Q: What is the starting design, and how does it sit on its target?

A: It is a nanobody against a PadR family transcriptional regulator from the TACK group. Every structure and every effect on binding here is predicted, not measured.

Target: MAYERFVRKLTKENLWLYVIRVLKDKPMYGYEVKKAIKERFKFSPSTVTVYAVLYKMSREGLIRKIKSDGDTYYTLTEKGIEEFNKAKLFIDSLRNELFKN

Starting nanobody: QVQLVESGGGLVQAGDSLRVSCAGSGFITDDALMGWFRQAPGKEREFVASIYRKNIKLYADSVRGRFTISRDNAESMMYLQMNSLKPEDTAVYYCAANLKFTGVWNSESSFKYWGQGTQVTVSS

The predicted pose of the binder on its target:
Amino acid sequence: MAYERFVRKLTKENLWLYVIRVLKDKPMYGYEVKKAIKERFKFSPSTVTVYAVLYKMSREGLIRKIKSDGDTYYTLTEKGIEEFNKAKLFIDSLRNELFKN
Amino acid sequence: QVQLVESGGGLVQAGDSLRVSCAGSGFITDDALMGWFRQAPGKEREFVASIYRKNIKLYADSVRGRFTISRDNAESMMYLQMNSLKPEDTAVYYCAANLKFTGVWNSESSFKYWGQGTQVTVSS
Repeated sequence: MAYERFVRKLTKENLWLYVIRVLKDKPMYGYEVKKAIKERFKFSPSTVTVYAVLYKMSREGLIRKIKSDGDTYYTLTEKGIEEFNKAKLFIDSLRNELFKN
Repeated sequence: QVQLVESGGGLVQAGDSLRVSCAGSGFITDDALMGWFRQAPGKEREFVASIYRKNIKLYADSVRGRFTISRDNAESMMYLQMNSLKPEDTAVYYCAANLKFTGVWNSESSFKYWGQGTQVTVSS
């Protein structure tokens, strides 16, 4: 109940973190992003959700599109890396405060 | 163990073309990110272009449509074809590489290995 809700909030409802993490490895088109998230993190967001998140992230400047040989790839921006690093620092601090003795 | 050596710089007139080359020693694979940066006198080094694999390319806005980056992984070579050169393109041009892709291609921090640079001077 609470734990399952917690996991859903941290994965599907914060999918942008996982998009950035897989794009650190290479440029990807949208279907590759979906596949990479499933393979690496063992949860499977819907195709509609992945593309909605990619659109939102592009509009926010966290990722950009690159056209190459007729294909469209997604890749990171400096802003995307900055936001990801802020999230990392927040998570590190939160973990320490929540679970310290 | 990776060394990068630029060549092909020189003095040209505005409107001319010039090609600079970068030779890599060591293991440069398809997964390597390669790029060009430039530094004009008294300015910070700025991004020009980068390439991942043979065909995925990113350009600075100031050079898009005039410059073309390419690479030959079998020969460990990268090229920058510079057309319609302007006096503001005058700079030392540096090739750069990272042995693996990193997520941001237009940042100096994404590139571990750097050449010594080649001077390009464009007279008006």

Residues are numbered sequentially along each chain, without an antibody scheme. The starting design has no reliable placement on the target. Each variant is compared with the template, the best design so far.

Q: What does N55S+L58P do in the binder's CDR2?

A: Neither Asn55 nor Leu58 has known contacts, and the variant is predicted to bind worse. Its placement stays uncertain, leaving the cause open.

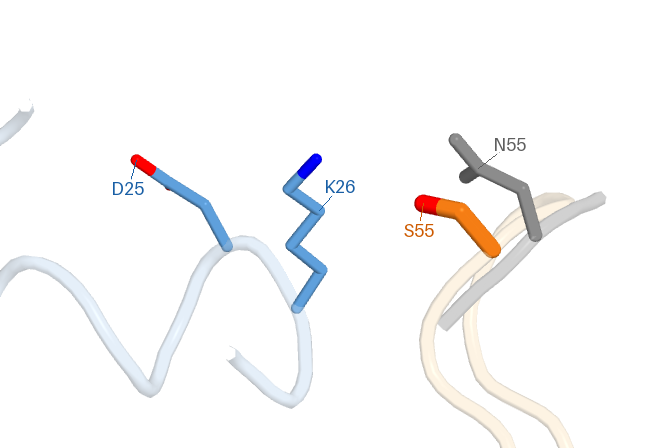
N55S near target Asp25 and Lys26, with the old binder laid onto the new pose (old side chain gray, new orange, target blue). The close-ups each come from a single predicted structure, whose polar contacts are dashed; the text follows the consensus of the predictions, so the two can differ.

Q: And V104I, in CDR3?

A: Val104 has no assignable partner, and with isoleucine predicted affinity falls. There is still no trustworthy pose to explain why.

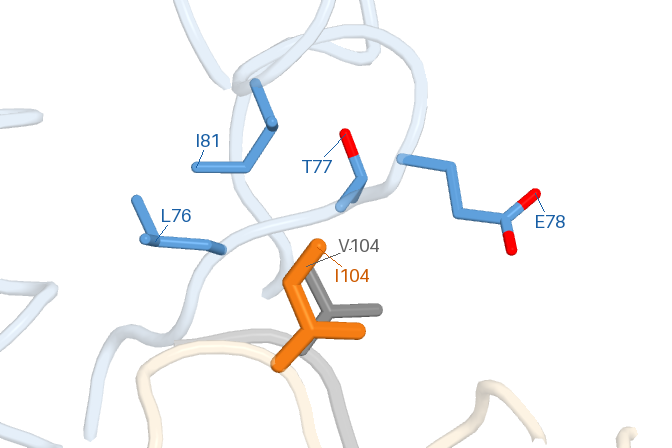
V104I with target Leu76, Thr77, Glu78 and Ile81.

Q: What about G103F, next door?

A: Gly103's contacts are also unknown. The swap is predicted to destabilize the complex. The ring adds bulk and limits backbone freedom, but no dependable structure shows whether either matters.

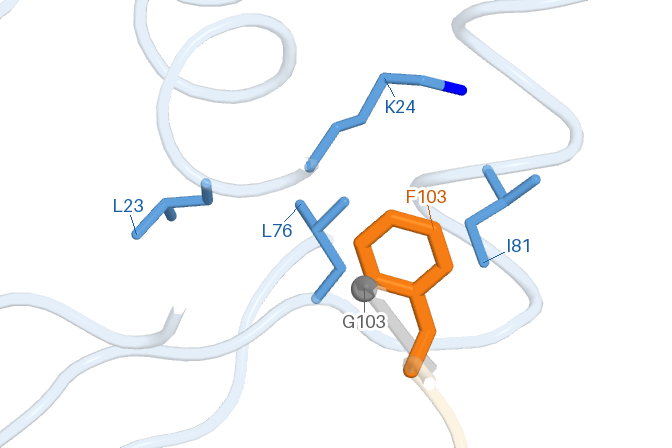
G103F with target Leu23, Lys24, Leu76 and Ile81.

Q: How does N55L+F101N fare?

A: It replaces Asn55 in CDR2 and Phe101 in CDR3, both without established partners, and is predicted to bind worse. The pose remains unsettled, and neither swap can be singled out.

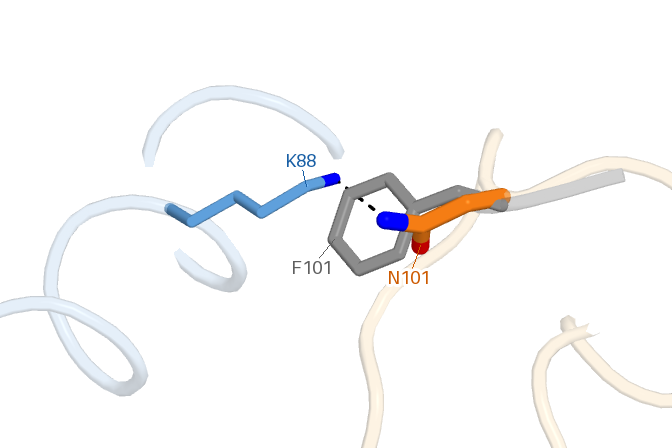
F101N near target Lys88, with the old binder laid onto the new pose.

Q: And F101Y?

A: This adds a hydroxyl to Phe101, whose contacts are undefined. Predicted affinity rises sharply, and the variant becomes the template. A credible pose emerges, with Tyr101 lying against target Lys24, Asp25, Lys26 and Pro27, where a helix runs into a loop. A ring with a polar tip plausibly suits this charged patch, though no specific hydrogen bond accounts for the gain.

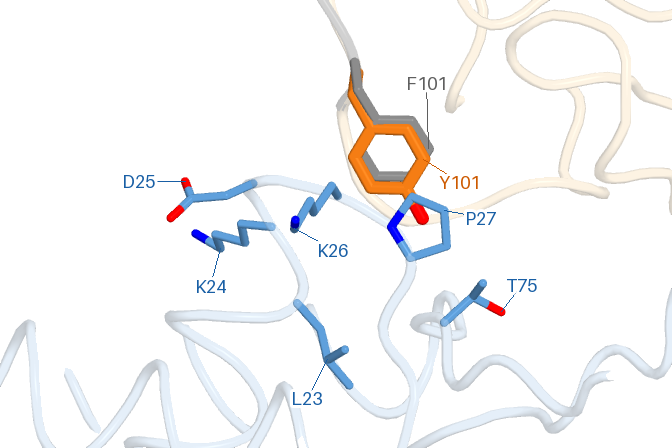
F101Y with target Leu23 through Pro27 and Thr75.

Q: What does W105M do?

A: Trp105, in CDR3, rests on target Pro27, Ile66 and Thr75. The variant is predicted to bind better and is carried forward. Met105 keeps only Thr75, while binder Tyr52 gains contact with target Lys26 and binder Ser109 loses a hydrogen bond to target Glu78. A slimmer, flexible side chain may let the surrounding loops settle more comfortably.

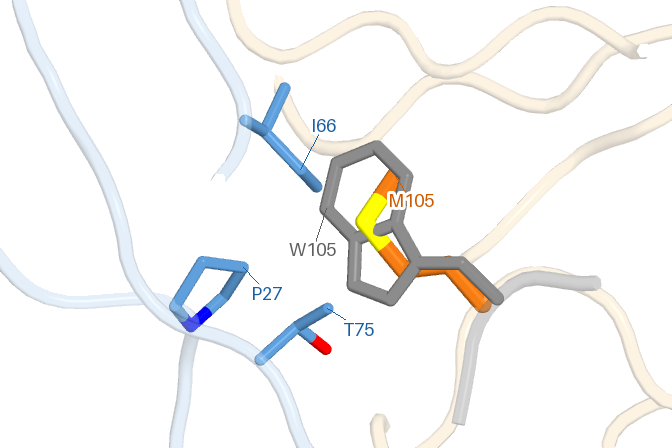
W105M with target Pro27, Ile66 and Thr75.

Q: What about D31F+L58F?

A: Asp31, in CDR1, has no lasting target contact, while Leu58 leans on the target's strand residues Arg64 and Ile66. The pair is predicted to stabilize the complex, so both swaps enter the template. Phe31 makes no consistent contact either, and Phe58 keeps leucine's partners. The ring may cover them better, but the credit cannot be divided between the swaps.

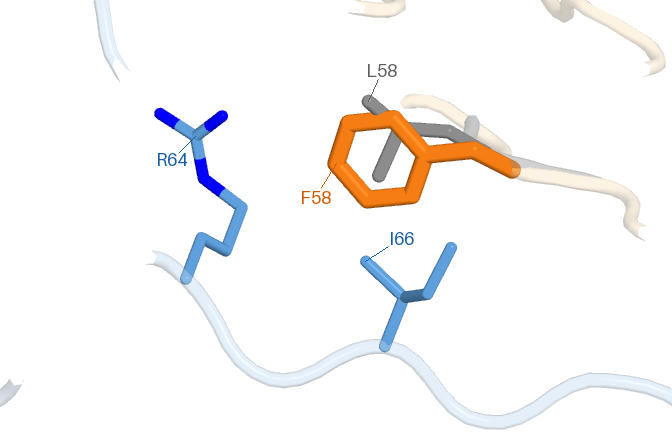
L58F with target Arg64 and Ile66.

Q: What happens with M105W on this template?

A: Met105 touches target Thr75, and restoring tryptophan makes predicted affinity fall steeply. Trp105 contacts Arg64, Ile66 and Thr75, hydrogen bonding to the last. In CDR2, Lys57 gains a salt bridge to target Asp69, but Asn55 loses its backbone hydrogen bond to target Ser68, and Phe58 moves from Arg64 to Thr75. The large ring seems to displace its neighbors at a cost the added contacts don't repay.

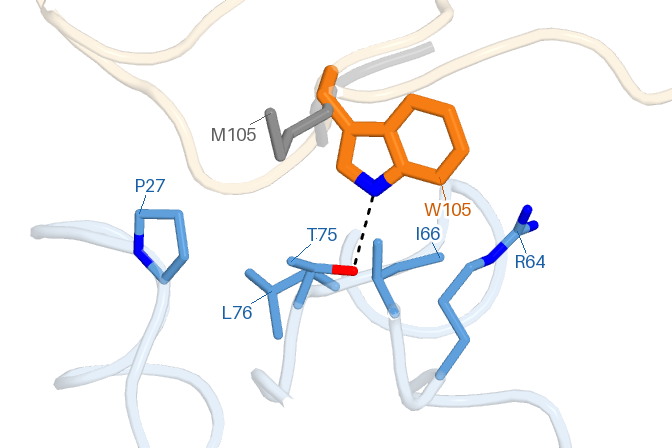
M105W with target Pro27, Arg64, Ile66, Thr75 and Leu76.

Q: And F58W+N106Q?

A: Phe58 sits on target Arg64 and Ile66, and Asn106, in CDR3, hydrogen bonds to Arg64. This variant is predicted to bind worse. Trp58 extends to Thr75 and binder Ser109 regains its bond to Glu78, but Gln106 gives up Arg64 and only grazes Leu76. That lost bond could be responsible, though so could tryptophan's bulk.

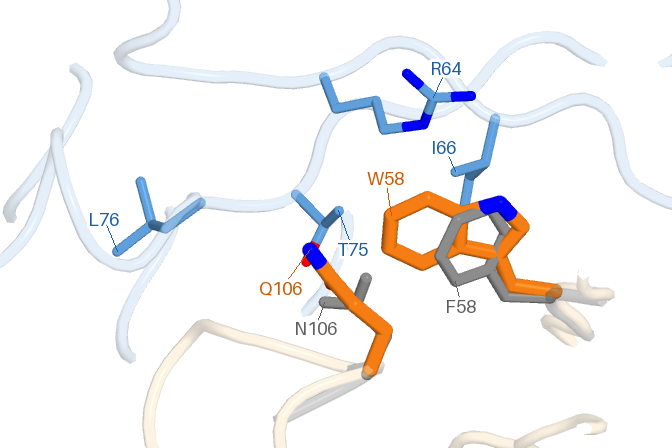
F58W+N106Q with target Arg64, Ile66, Thr75 and Leu76.

Q: What does S109K do?

A: Ser109, in CDR3, just brushes target Glu78. Predicted affinity is essentially unchanged, and the template stays. Despite its opposite charge, Lys109 forms no lasting contact, which suggests a peripheral position.

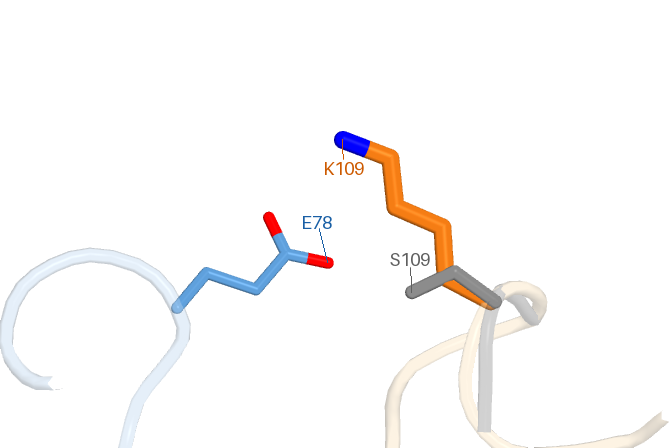
S109K with target Glu78.

Q: How about G103D?

A: Gly103 makes a backbone-to-backbone hydrogen bond with the target's strand residue Leu76. Aspartate is predicted to destabilize the complex greatly. It forms a salt bridge with target Lys24 and touches Ile81, but the backbone bond disappears. Binder Met105 shifts from Thr75 to Pro27, and binder Ser107 loses its hold on Glu78. Making room for a side chain apparently pushes CDR3 out of position.

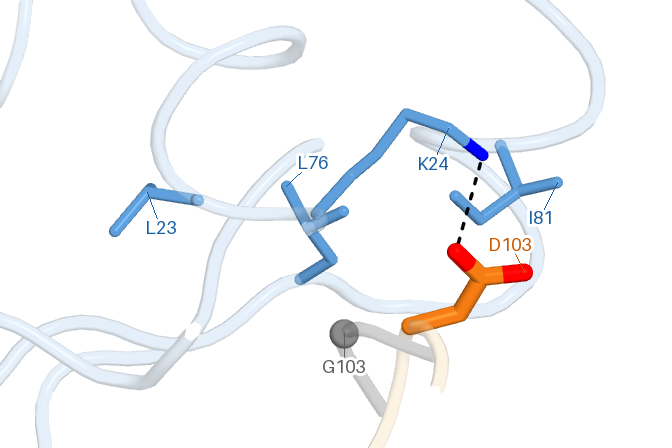
G103D with target Leu23, Lys24, Leu76 and Ile81.

Q: And the smaller swap G103S?

A: Starting again from Gly103 and its bond to target Leu76, the variant is predicted to bind much worse. Ser103 retains that bond, touches Lys24 and Leu76, and adds a backbone hydrogen bond to Thr75, yet binder Met105 comes off Thr75. Keeping the Leu76 bond is not enough, so the loop may need glycine's small size or backbone freedom.

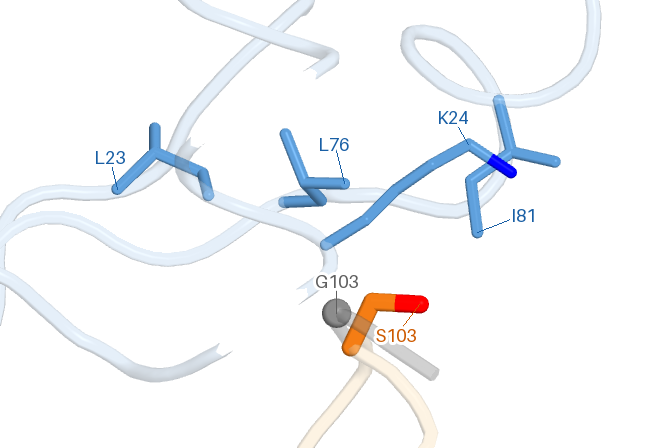
G103S with target Leu23, Lys24, Leu76 and Ile81.

Q: What does Y101W do?

A: Tyr101 covers target Lys24 through Pro27. With tryptophan, predicted affinity holds about level, and tyrosine stays. Trp101 keeps those partners, reaches Thr75 and hydrogen bonds to the backbone of Leu23, while binder Tyr52 loses Lys26. The gains and the loss may cancel, and either ring with a polar group appears to fit.

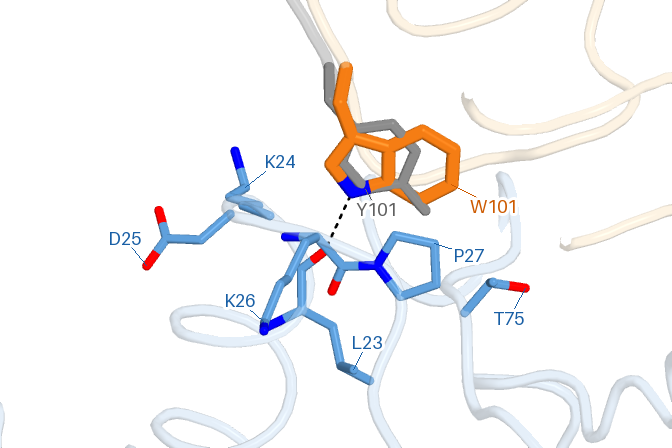
Y101W with target Leu23 through Pro27 and Thr75.

Q: What about F58Q+V104H?

A: Phe58 contacts target Arg64 and Ile66, and Val104 lies on Leu76 and Thr77. Predicted affinity falls a long way. Gln58 keeps only Ile66, and His104 moves over to Ile81. Binder Ser107 loses its packing against Glu78, although Ser109 gains a hydrogen bond there. Both swaps put polar groups where nonpolar ones were packed, a likely cost, but their shares are unknown.

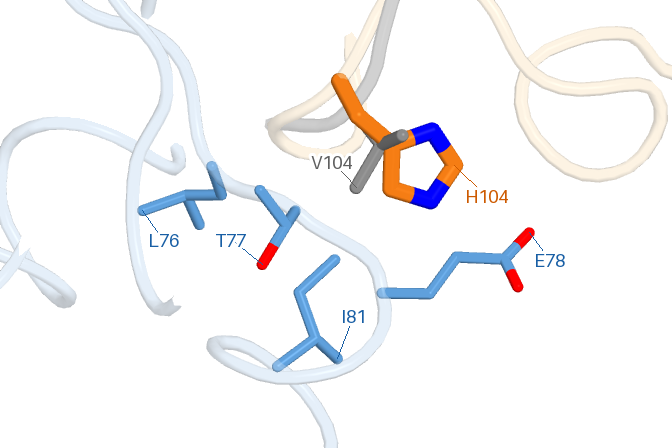
V104H with target Leu76, Thr77, Glu78 and Ile81.

Q: And F58M?

A: It replaces the ring resting on target Arg64 and Ile66 with a flexible chain. The variant is predicted to bind about as well, and Phe58 is retained. Met58 has the same partners, and binder Ser109 picks up a hydrogen bond to Glu78. Nonpolar coverage seems to matter here more than aromaticity.

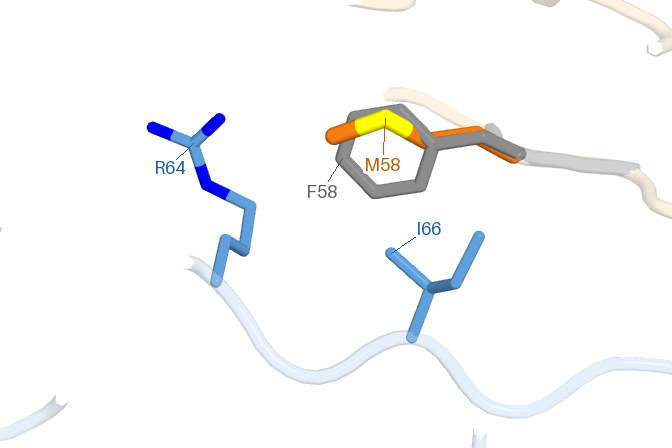
F58M with target Arg64 and Ile66.

Q: How does G103V fare?

A: Valine replaces the glycine that pairs with target Leu76's backbone, and is predicted to destabilize the complex severely. The binder no longer has a reliable placement. A branched side chain probably fits poorly this close to the target, in line with the other swaps here.

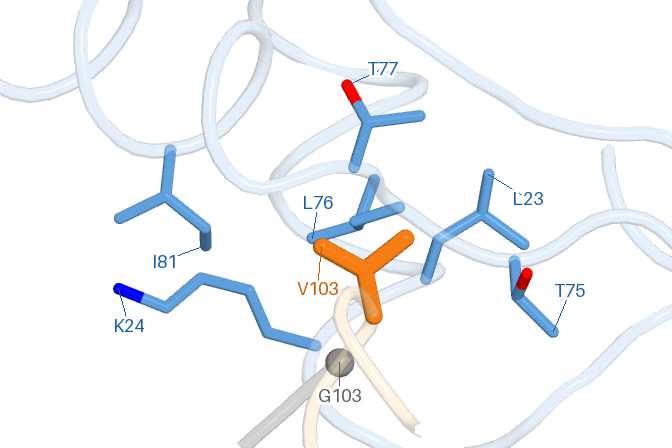
G103V laid onto the template's pose, with target Leu23, Lys24, Thr75, Leu76, Thr77 and Ile81.

Q: What does Y52F do?

A: Tyr52, in CDR2, lies against the target's loop residues Lys26 and Pro27. Predicted affinity hardly moves, so the template keeps tyrosine. Phe52 makes the same contacts, implying that the ring does the work and the hydroxyl is dispensable.

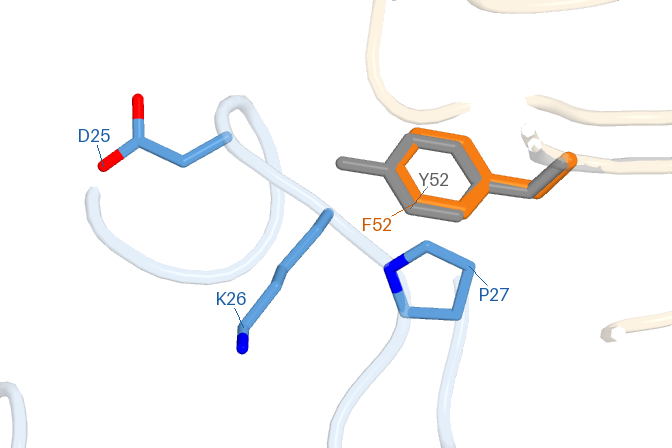
Y52F with target Asp25, Lys26 and Pro27.

Q: Which design is best overall?

A: The one carrying D31F+L58F+F101Y+W105M. It has a confidently modelled interface and is predicted to bind far better than the start.

Final nanobody: QVQLVESGGGLVQAGDSLRVSCAGSGFITDFALMGWFRQAPGKEREFVASIYRKNIKFYADSVRGRFTISRDNAESMMYLQMNSLKPEDTAVYYCAANLKYTGVMNSESSFKYWGQGTQVTVSS

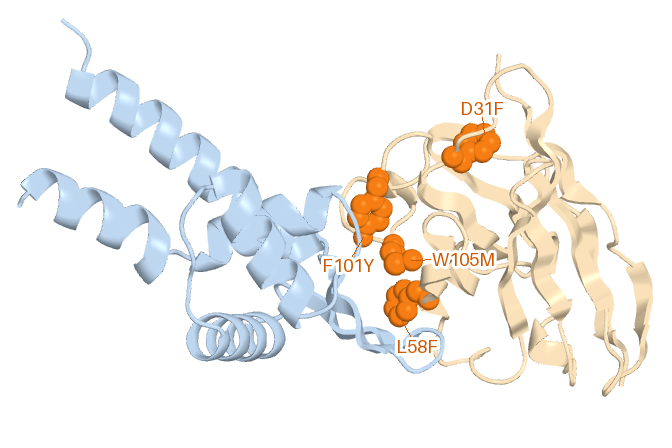
The final complex, with the target pale blue, the binder pale orange and the side chains that differ from the start as orange spheres.

Q: What does this target want from a binder?

A: The predictions favor an interface built on CDR3 and CDR2. In CDR3, they favor tyrosine or tryptophan at 101 over target Lys24 through Pro27, glycine at 103 pairing with Leu76's backbone, and methionine at 105 on Thr75. Binder Val104 covers Leu76 and Thr77, while Asn106 and Ser107 hydrogen bond to Arg64 and Glu78, though their individual worth in this pose is untested.

In CDR2, the predictions favor tyrosine or phenylalanine at 52 against target Lys26 and Pro27, and phenylalanine or methionine at 58 on Arg64 and Ile66. Binder Ile56 rests on Pro27 and Tyr73, and Asn55 and Lys57 make backbone hydrogen bonds with Ser68.

They disfavor every side chain tried at 103, tryptophan at 105, and polar residues at 58 and 104 together. An extra salt bridge or hydrogen bond is not expected to help if it disturbs how these loops sit.